The starting design is a 78-residue minibinder that pairs two strands with strands of its target, an iron-sulfur cluster biosynthesis family protein from Allobaculum, and lays a helix across a neighbouring patch.

Target: MLTITDAAANVLKPMLEENHADGLMATLHQTCCSAAPVFQMVRYEEGDKPVEINGIKVLMDEDTAKYCDDAFVDLQNGELMVFAPAEGGGCGCGGHHDH

Starting design: MKKRKIKKSILLAPMIDPNNDGGYPIFRMVEVTPEDVEEKVKEILEEFKEKYGEEYPEKYEAYKEILEEVVEEIKAMQ

In silico complex, binder last:
Amino acid sequence: MLTITDAAANVLKPMLEENHADGLMATLHQTCCSAAPVFQMVRYEEGDKPVEINGIKVLMDEDTAKYCDDAFVDLQNGELMVFAPAEGGGCGCGGHHDH
Amino acid sequence: MKKRKIKKSILLAPMIDPNNDGGYPIFRMVEVTPEDVEEKVKEILEEFKEKYGEEYPEKYEAYKEILEEVVEEIKAMQ
């Protein structure tokens, strides 16, 4: 389950309110070697089933939720940061010489 | 089901923590609009390349690919 610290949630709540949003939506963007989510502040529609994490609603599909399972959002030096799970070494890591 | 209304997009700008023994990615959240996303991604990638491009060229290329795709998607969302 994605984690949001108290410090991050306290910054995210006013941001959502200022943008007239109900919560976040996360989508996952992948290449062969790397992945990163994109967040969007959205108004939800009927049928949307966001999870609530530390008072913040986050809508994720199955693949995005799996990626974020070990990730967390924190506030560091006044900036919102995402700490994502370790990548499996990526393409070409270590003496790769084929393909 | 009805389409969600998107109020603002948030990019994840990649960073590398020199104290990161586990190799996990770290991102900084950057608010963007369809109008400024291309310029902001250019700035993010230039900073990453300057700081990390020689040591982590494969990560640079991977994140460049991801962020360029994100630029096109956000511009299409209006």
């Amino acid at each position: 389950m994605l984690t949001i610290t108290d410090a991050a949630a306290n910054v995210l709540k006013p941001m959502l309110e200022e943008n007239h949003a109900d919560g976040l939506m996360a989508t996952l963007h992948q290449t062969c070697c790397s992945a990163a989510p994109v967040f969007q502040m959205v108004r939800y529609e009927e049928g949307d089933k966001p999870v609530e994490i530390n008072g913040i609603k986050v809508l994720m599909d199955e693949d995005t939720a799996k990626y974020c399972d070990d990730a967390f959002v924190d506030l560091q030096n006044g900036e919102l940061m995402v700490f994502a799970p370790a990548e499996g070494g990526g393409c070409g890591c270590g003496g790769h010489h084929d393909h | 089901m009805k389409k969600r209304k998107i109020k603002k997009s948030i990019l994840l700008a990649p960073m590398i923590d020199p104290n990161n023994d586990g190799g996990y990615p770290i991102f900084r959240m950057v608010e963007v609009t369809p109008e400024d996303v291309e310029e902001k991604v250019k700035e993010i990638l230039e900073e990453f390349k300057e700081k990390y491009g020689e040591e982590y060229p494969e990560k640079y290329e991977a994140y460049k690919e991801i962020l360029e795709e994100v630029v096109e998607e956000i511009k299409a969302m209006q």

All complexes here are predicted, and binding effects are computed from those models, not measured. Each candidate is built on the running best and compared with it. Mutated positions are always the binder's.

Candidate 1 makes three mutations: K to L at position 7, L to P at 12 and P to E at 25. In the first strand, K7 lies near target R43 and L12 touches target P37, F39 and V82; in the second, P25 meets target A84 and E87. Predicted affinity is higher, and this becomes the running best. L7 rests against target A21 and R43, P12 shifts to target A36, P37 and V38, and E25 reaches target A86. Removing a positive charge beside an arginine may help, though no mutation is isolated.

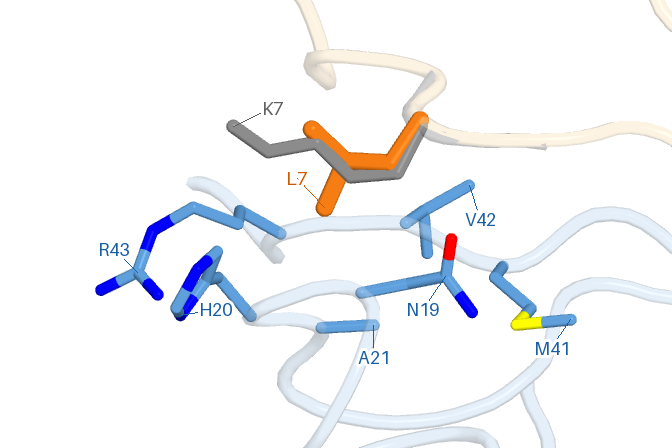
K to L at position 7 near target A21, M41 and R43, with the old side chain gray, the new one orange and target residues blue. Throughout, dashed lines are the polar contacts of just the one model drawn; only those that persist from model to model count as bonds in the text.

Candidate 2 tries R to K at position 4, Y to H at 24 and I to V at 26. Loop residue R4 forms a salt bridge with target D48, Y24 touches target F72 and F83, and I26 shares that F83. Predicted binding is essentially unchanged, so the running best stays. The replacements preserve those contacts, which probably explains the tie.

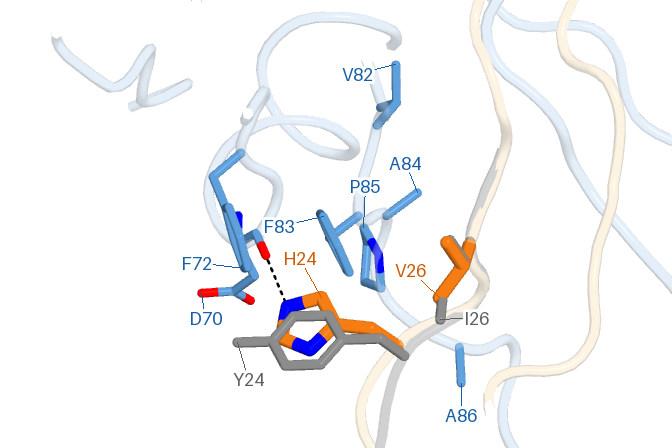
Y to H at position 24 and I to V at 26, near target D70, F72 and F83.

Next come R to Y at position 4, E to A at 25 and A to E at 62. R4 pairs with target D48, E25 touches target A86, and helix residue A62 grazes target T31 and S34. The predicted effect is neutral, and nothing is kept. The salt bridge goes while E62 hydrogen-bonds to target S34, so the changes may cancel or each matter little.

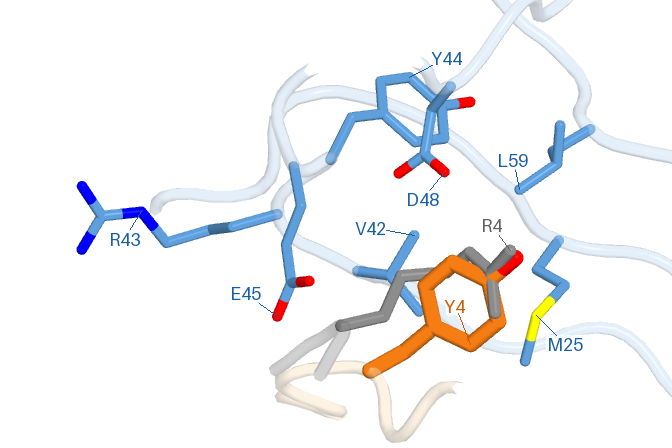
R to Y at position 4, near target M25, D48 and L59.

Candidate 4 combines K to Y at position 3, I to E at 10 and E to Q at 69. I10 sits against target F39 and M41; the other two hardly reach the target. Predicted affinity is far lower, and the set is dropped. E10 retains the backbone hydrogen bond to target F39 but loses the packing. A charge on this greasy patch is the likeliest cause.

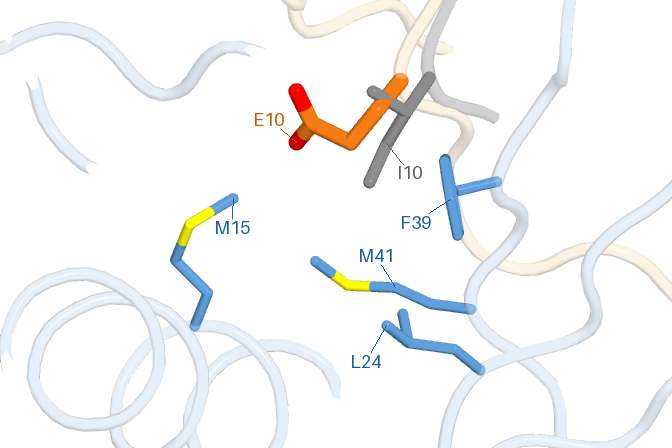
I to E at position 10, near target F39 and M41.

Candidate 5 has K to N at position 2, K to V at 8 and A to L at 62. K2 forms a salt bridge with target E46, K8 lies along target M41, and A62 skims target S34. Predicted affinity holds level, leaving the running best in place. N2 loses contact, while V8 adds target N19 and L62 meets target C33 and S34, possibly an even trade.

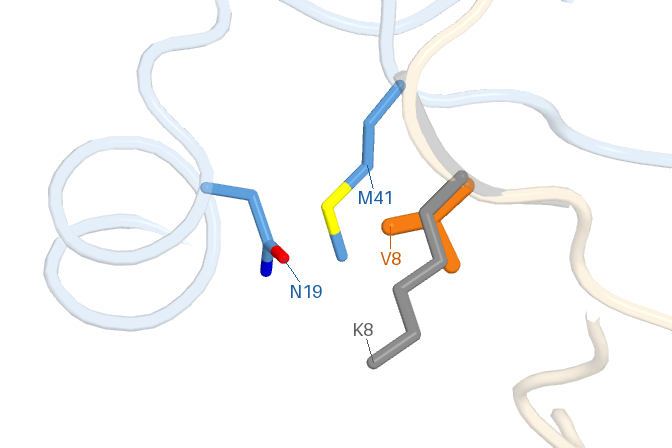
K to V at position 8, beside target N19 and M41.

Candidate 6 pairs Y to F at position 24 with E to Q at 31. Y24 touches target F72 and F83, and E31 touches target M15 and M41. There is no real change in predicted binding, and neither is kept. These contacts all survive, suggesting that the hydroxyl and the charge contribute little.

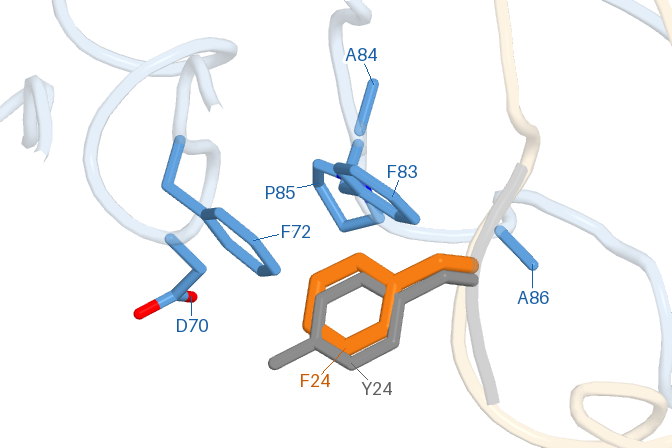
Y to F at position 24, near target F72 and F83.

In candidate 7, the mutations are K to D at position 5 and I to Q at 66. K5 makes a backbone hydrogen bond with target R43, and I66 reaches from the helix to target H29, T31, S34, A35 and A36. Predicted binding is weaker, so both are discarded. D5 loses the backbone bond, and Q66 hydrogen-bonds to target S34 but gives up most of the packing. Either loss could be responsible.

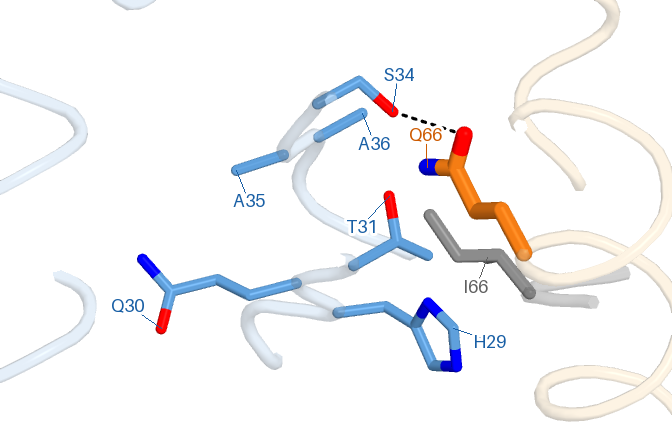
I to Q at position 66, near target H29, T31 and S34.

Candidate 8 changes M to A at position 29 and I to N at 66. M29, in the second strand, contacts target F39, L80, M81 and V82, while I66 covers the patch around target A35. The predicted effect is negative, and the running best stands. A29 touches only target L80, and N66 hydrogen-bonds to target H29 and S34. The polar bonds apparently cannot repay the hydrophobic contact lost across both sites.

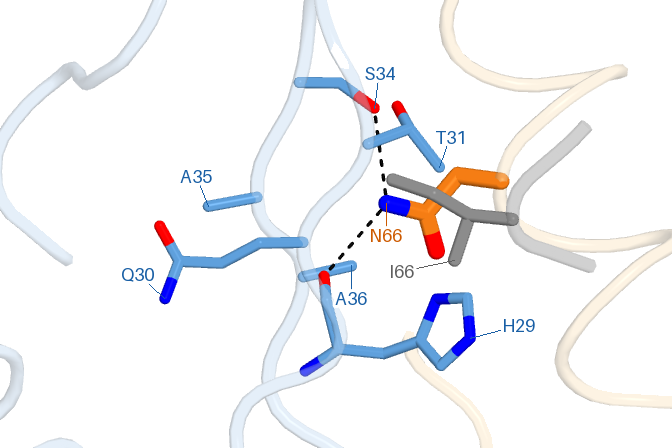
I to N at position 66, near target H29, T31 and S34.

Candidate 9 makes S to V at position 9 and I to F at 10. S9 hydrogen-bonds to target Q40, and I10 touches target F39 and M41. Predicted binding is stronger, and both are carried forward. V9 leans on target Q40, while F10 keeps its predecessor's partners and adds target L12, M15 and L80. The ring plausibly fills a hydrophobic pocket more completely, though valine, which favors strands, may also contribute.

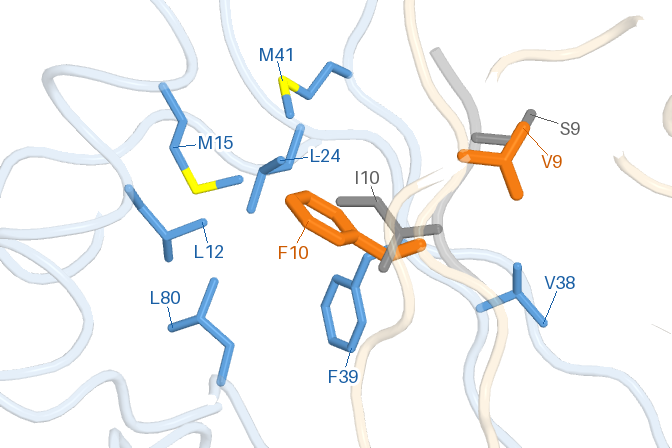
I to F at position 10 and S to V at 9, with target L12, M15, F39, M41 and L80.

Candidate 10 brings E to D at position 25 and F to Y at 27. E25 touches target A86, and F27 lies over target A36, P37 and V82. The predicted effect is positive, making this the running best. Y27 hydrogen-bonds to the backbone of target A35, D25 keeps the strand pairing, and binder K59 and Y63 now reach target S34. A hydroxyl anchoring an already packed ring is a reasonable explanation, but the two mutations are not separated.

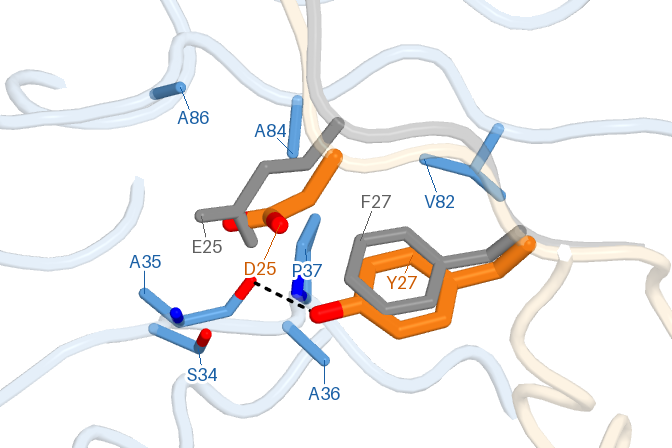
F to Y at position 27 and E to D at 25, near target A35, V82 and A84.

Candidate 11 alters the helix with E to W at position 58, A to S at 62 and I to H at 66. E58 and A62 only brush the target, whereas I66 contacts target H29, T31 and S34 through A36. Predicted affinity comes out much lower, and none is retained. W58 finds no stable partner, S62 hydrogen-bonds to target T31, and H66 bonds to the backbone of target H29 but covers less surface. Lost packing again seems to outweigh new hydrogen bonds.

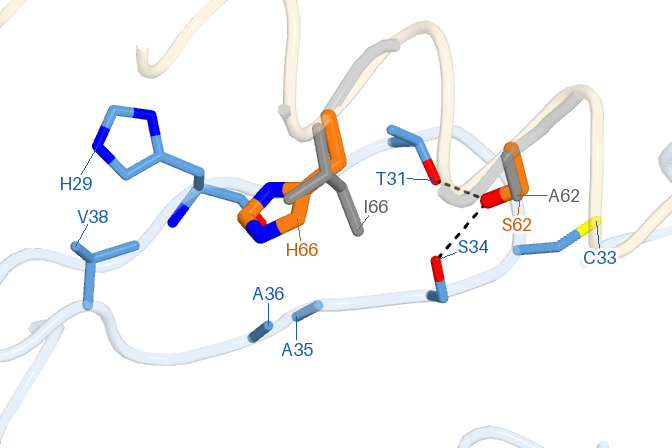
I to H at position 66 and A to S at 62, near target H29, T31 and A36.

Candidate 12 restores two starting residues, with F to I at position 10 and P to L at 12. F10 occupies the pocket around target L12 and L80, and P12 touches target A36 and V38. Predicted binding is far weaker, so F10 and P12 stay. I10 reaches only target F39 and M41, and binder L12 returns to target P37, F39 and V82. This fits a pocket that prefers a large ring, although losing proline may matter too.

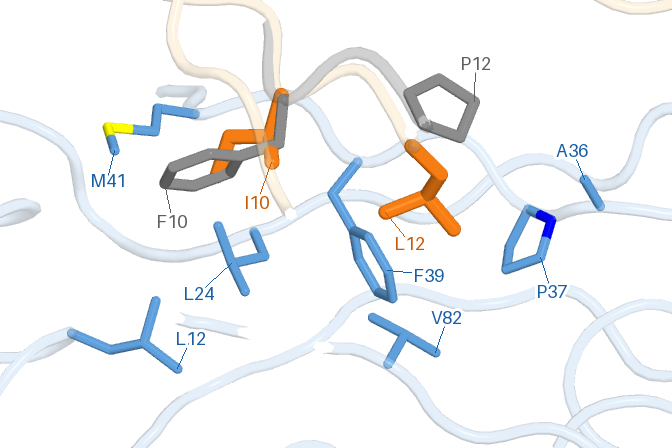
F to I at position 10 and P to L at 12, near target L12, P37, F39 and M41.

Candidate 13 carries P to F at position 12 and Y to I at 27. P12 meets target A36 and V38, and Y27 meets target A35, A36 and V82. The predicted effect is strongly negative, and both are dropped. F12 keeps proline's partners, but I27 holds only its backbone bond to target V82, which points toward the missing tyrosine without proving it.

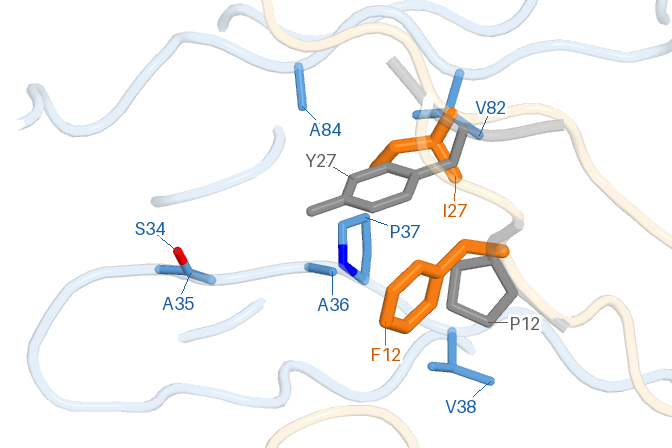
Y to I at position 27 and P to F at 12, near target A35, A36, V38 and V82.

Candidate 14 combines P to F at position 12, I to G at 26 and I to S at 66. P12 and I66 both touch target A36, and I26 rests on target F83. Predicted affinity is much lower, so the running best is unchanged. F12 moves to target P37, F39 and V82, G26 scarcely makes contact, and S66 offers just a hydrogen bond to target S34. Lost packing and a more flexible strand could both contribute.

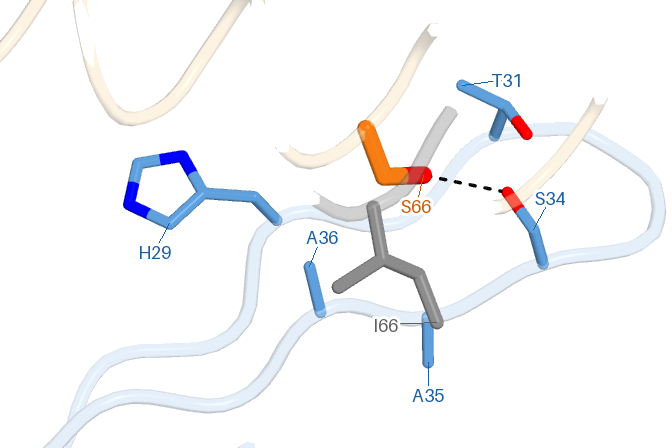
I to S at position 66, near target S34, A35 and A36.

Candidate 15 makes D to M at position 25 and M to L at 29. D25 pairs with the backbone of target A84, and M29 spans target F39 and L80 through V82. Here predicted binding is weaker, and neither is adopted. Binder M25 gains target A86, but L29 loses target F39 and M81. Leucine, like alanine earlier, may lack methionine's reach.

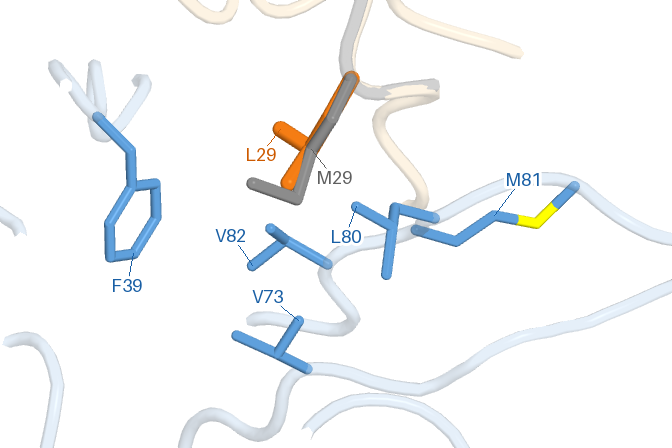
M to L at position 29, near target F39, L80, M81 and V82.

Candidate 16 tries E to I at position 69 and E to R at 73. E69 grazes target H29 and Q30, while E73 hydrogen-bonds to target T27 and H29. The predicted effect is large and negative, so both glutamates remain. I69 is still peripheral, and R73 touches target H29 without either hydrogen bond. Losing the acceptor at 73 is the likelier cause, though the shift in charge could also count.

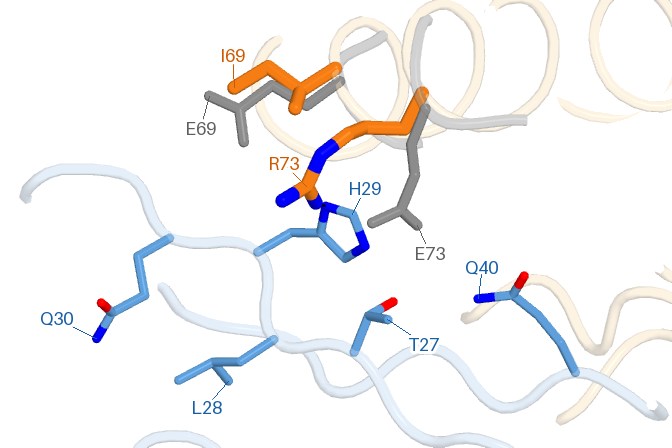
E to R at position 73 and E to I at 69, near target T27, H29 and Q30.

Candidate 17 has Y to V at position 24 and V to I at 70. Y24 contacts target F72, F83 and A84, and V70 contacts target H29 and V38. Predicted affinity is lower, and the pair is set aside. I70 keeps the same partners, while V24 retains only target F83. Since candidates with histidine or phenylalanine at 24 hold level, the ring probably matters.

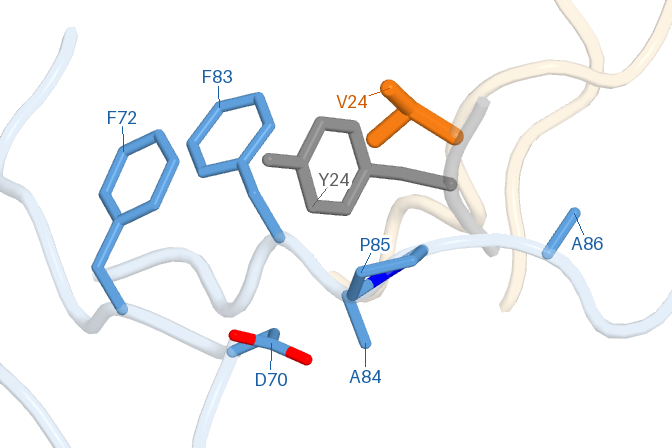
Y to V at position 24, near target F72, F83 and A84.

The overall best is candidate 10, which differs from the start by L7, V9, F10, P12, D25 and Y27. Its predicted binding is far stronger than the starting design's, and its interface is modelled with confidence.

Final design: MKKRKILKVFLPAPMIDPNNDGGYDIYRMVEVTPEDVEEKVKEILEEFKEKYGEEYPEKYEAYKEILEEVVEEIKAMQ

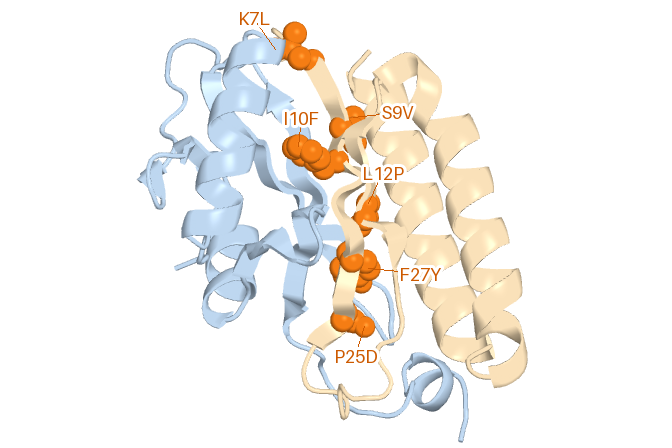
The final complex, with the target pale blue, the binder pale orange and side chains that differ from the start as orange spheres.

Against this target, the predictions favor two backbone-paired strands, one along target F39 to R43 and the other along target L80 to A86. On them, the binder does best with a large hydrophobic ring at position 10, an aromatic at 24, tyrosine at 27 and methionine at 29. Leucine at 7, valine at 9, proline at 12 and aspartate at 25 accompany gains, though their individual shares are unknown. On the helix, the predictions favor isoleucine at 66 and a glutamate at 73 that can hydrogen-bond to target T27 and H29, while positions 2, 4, 8 and 31 elsewhere look tolerant. They argue against a charge at 10, shorter aliphatic side chains at 24, 27 or 29, arginine at 73, and trading the hydrophobic packing at 66 for hydrogen bonds.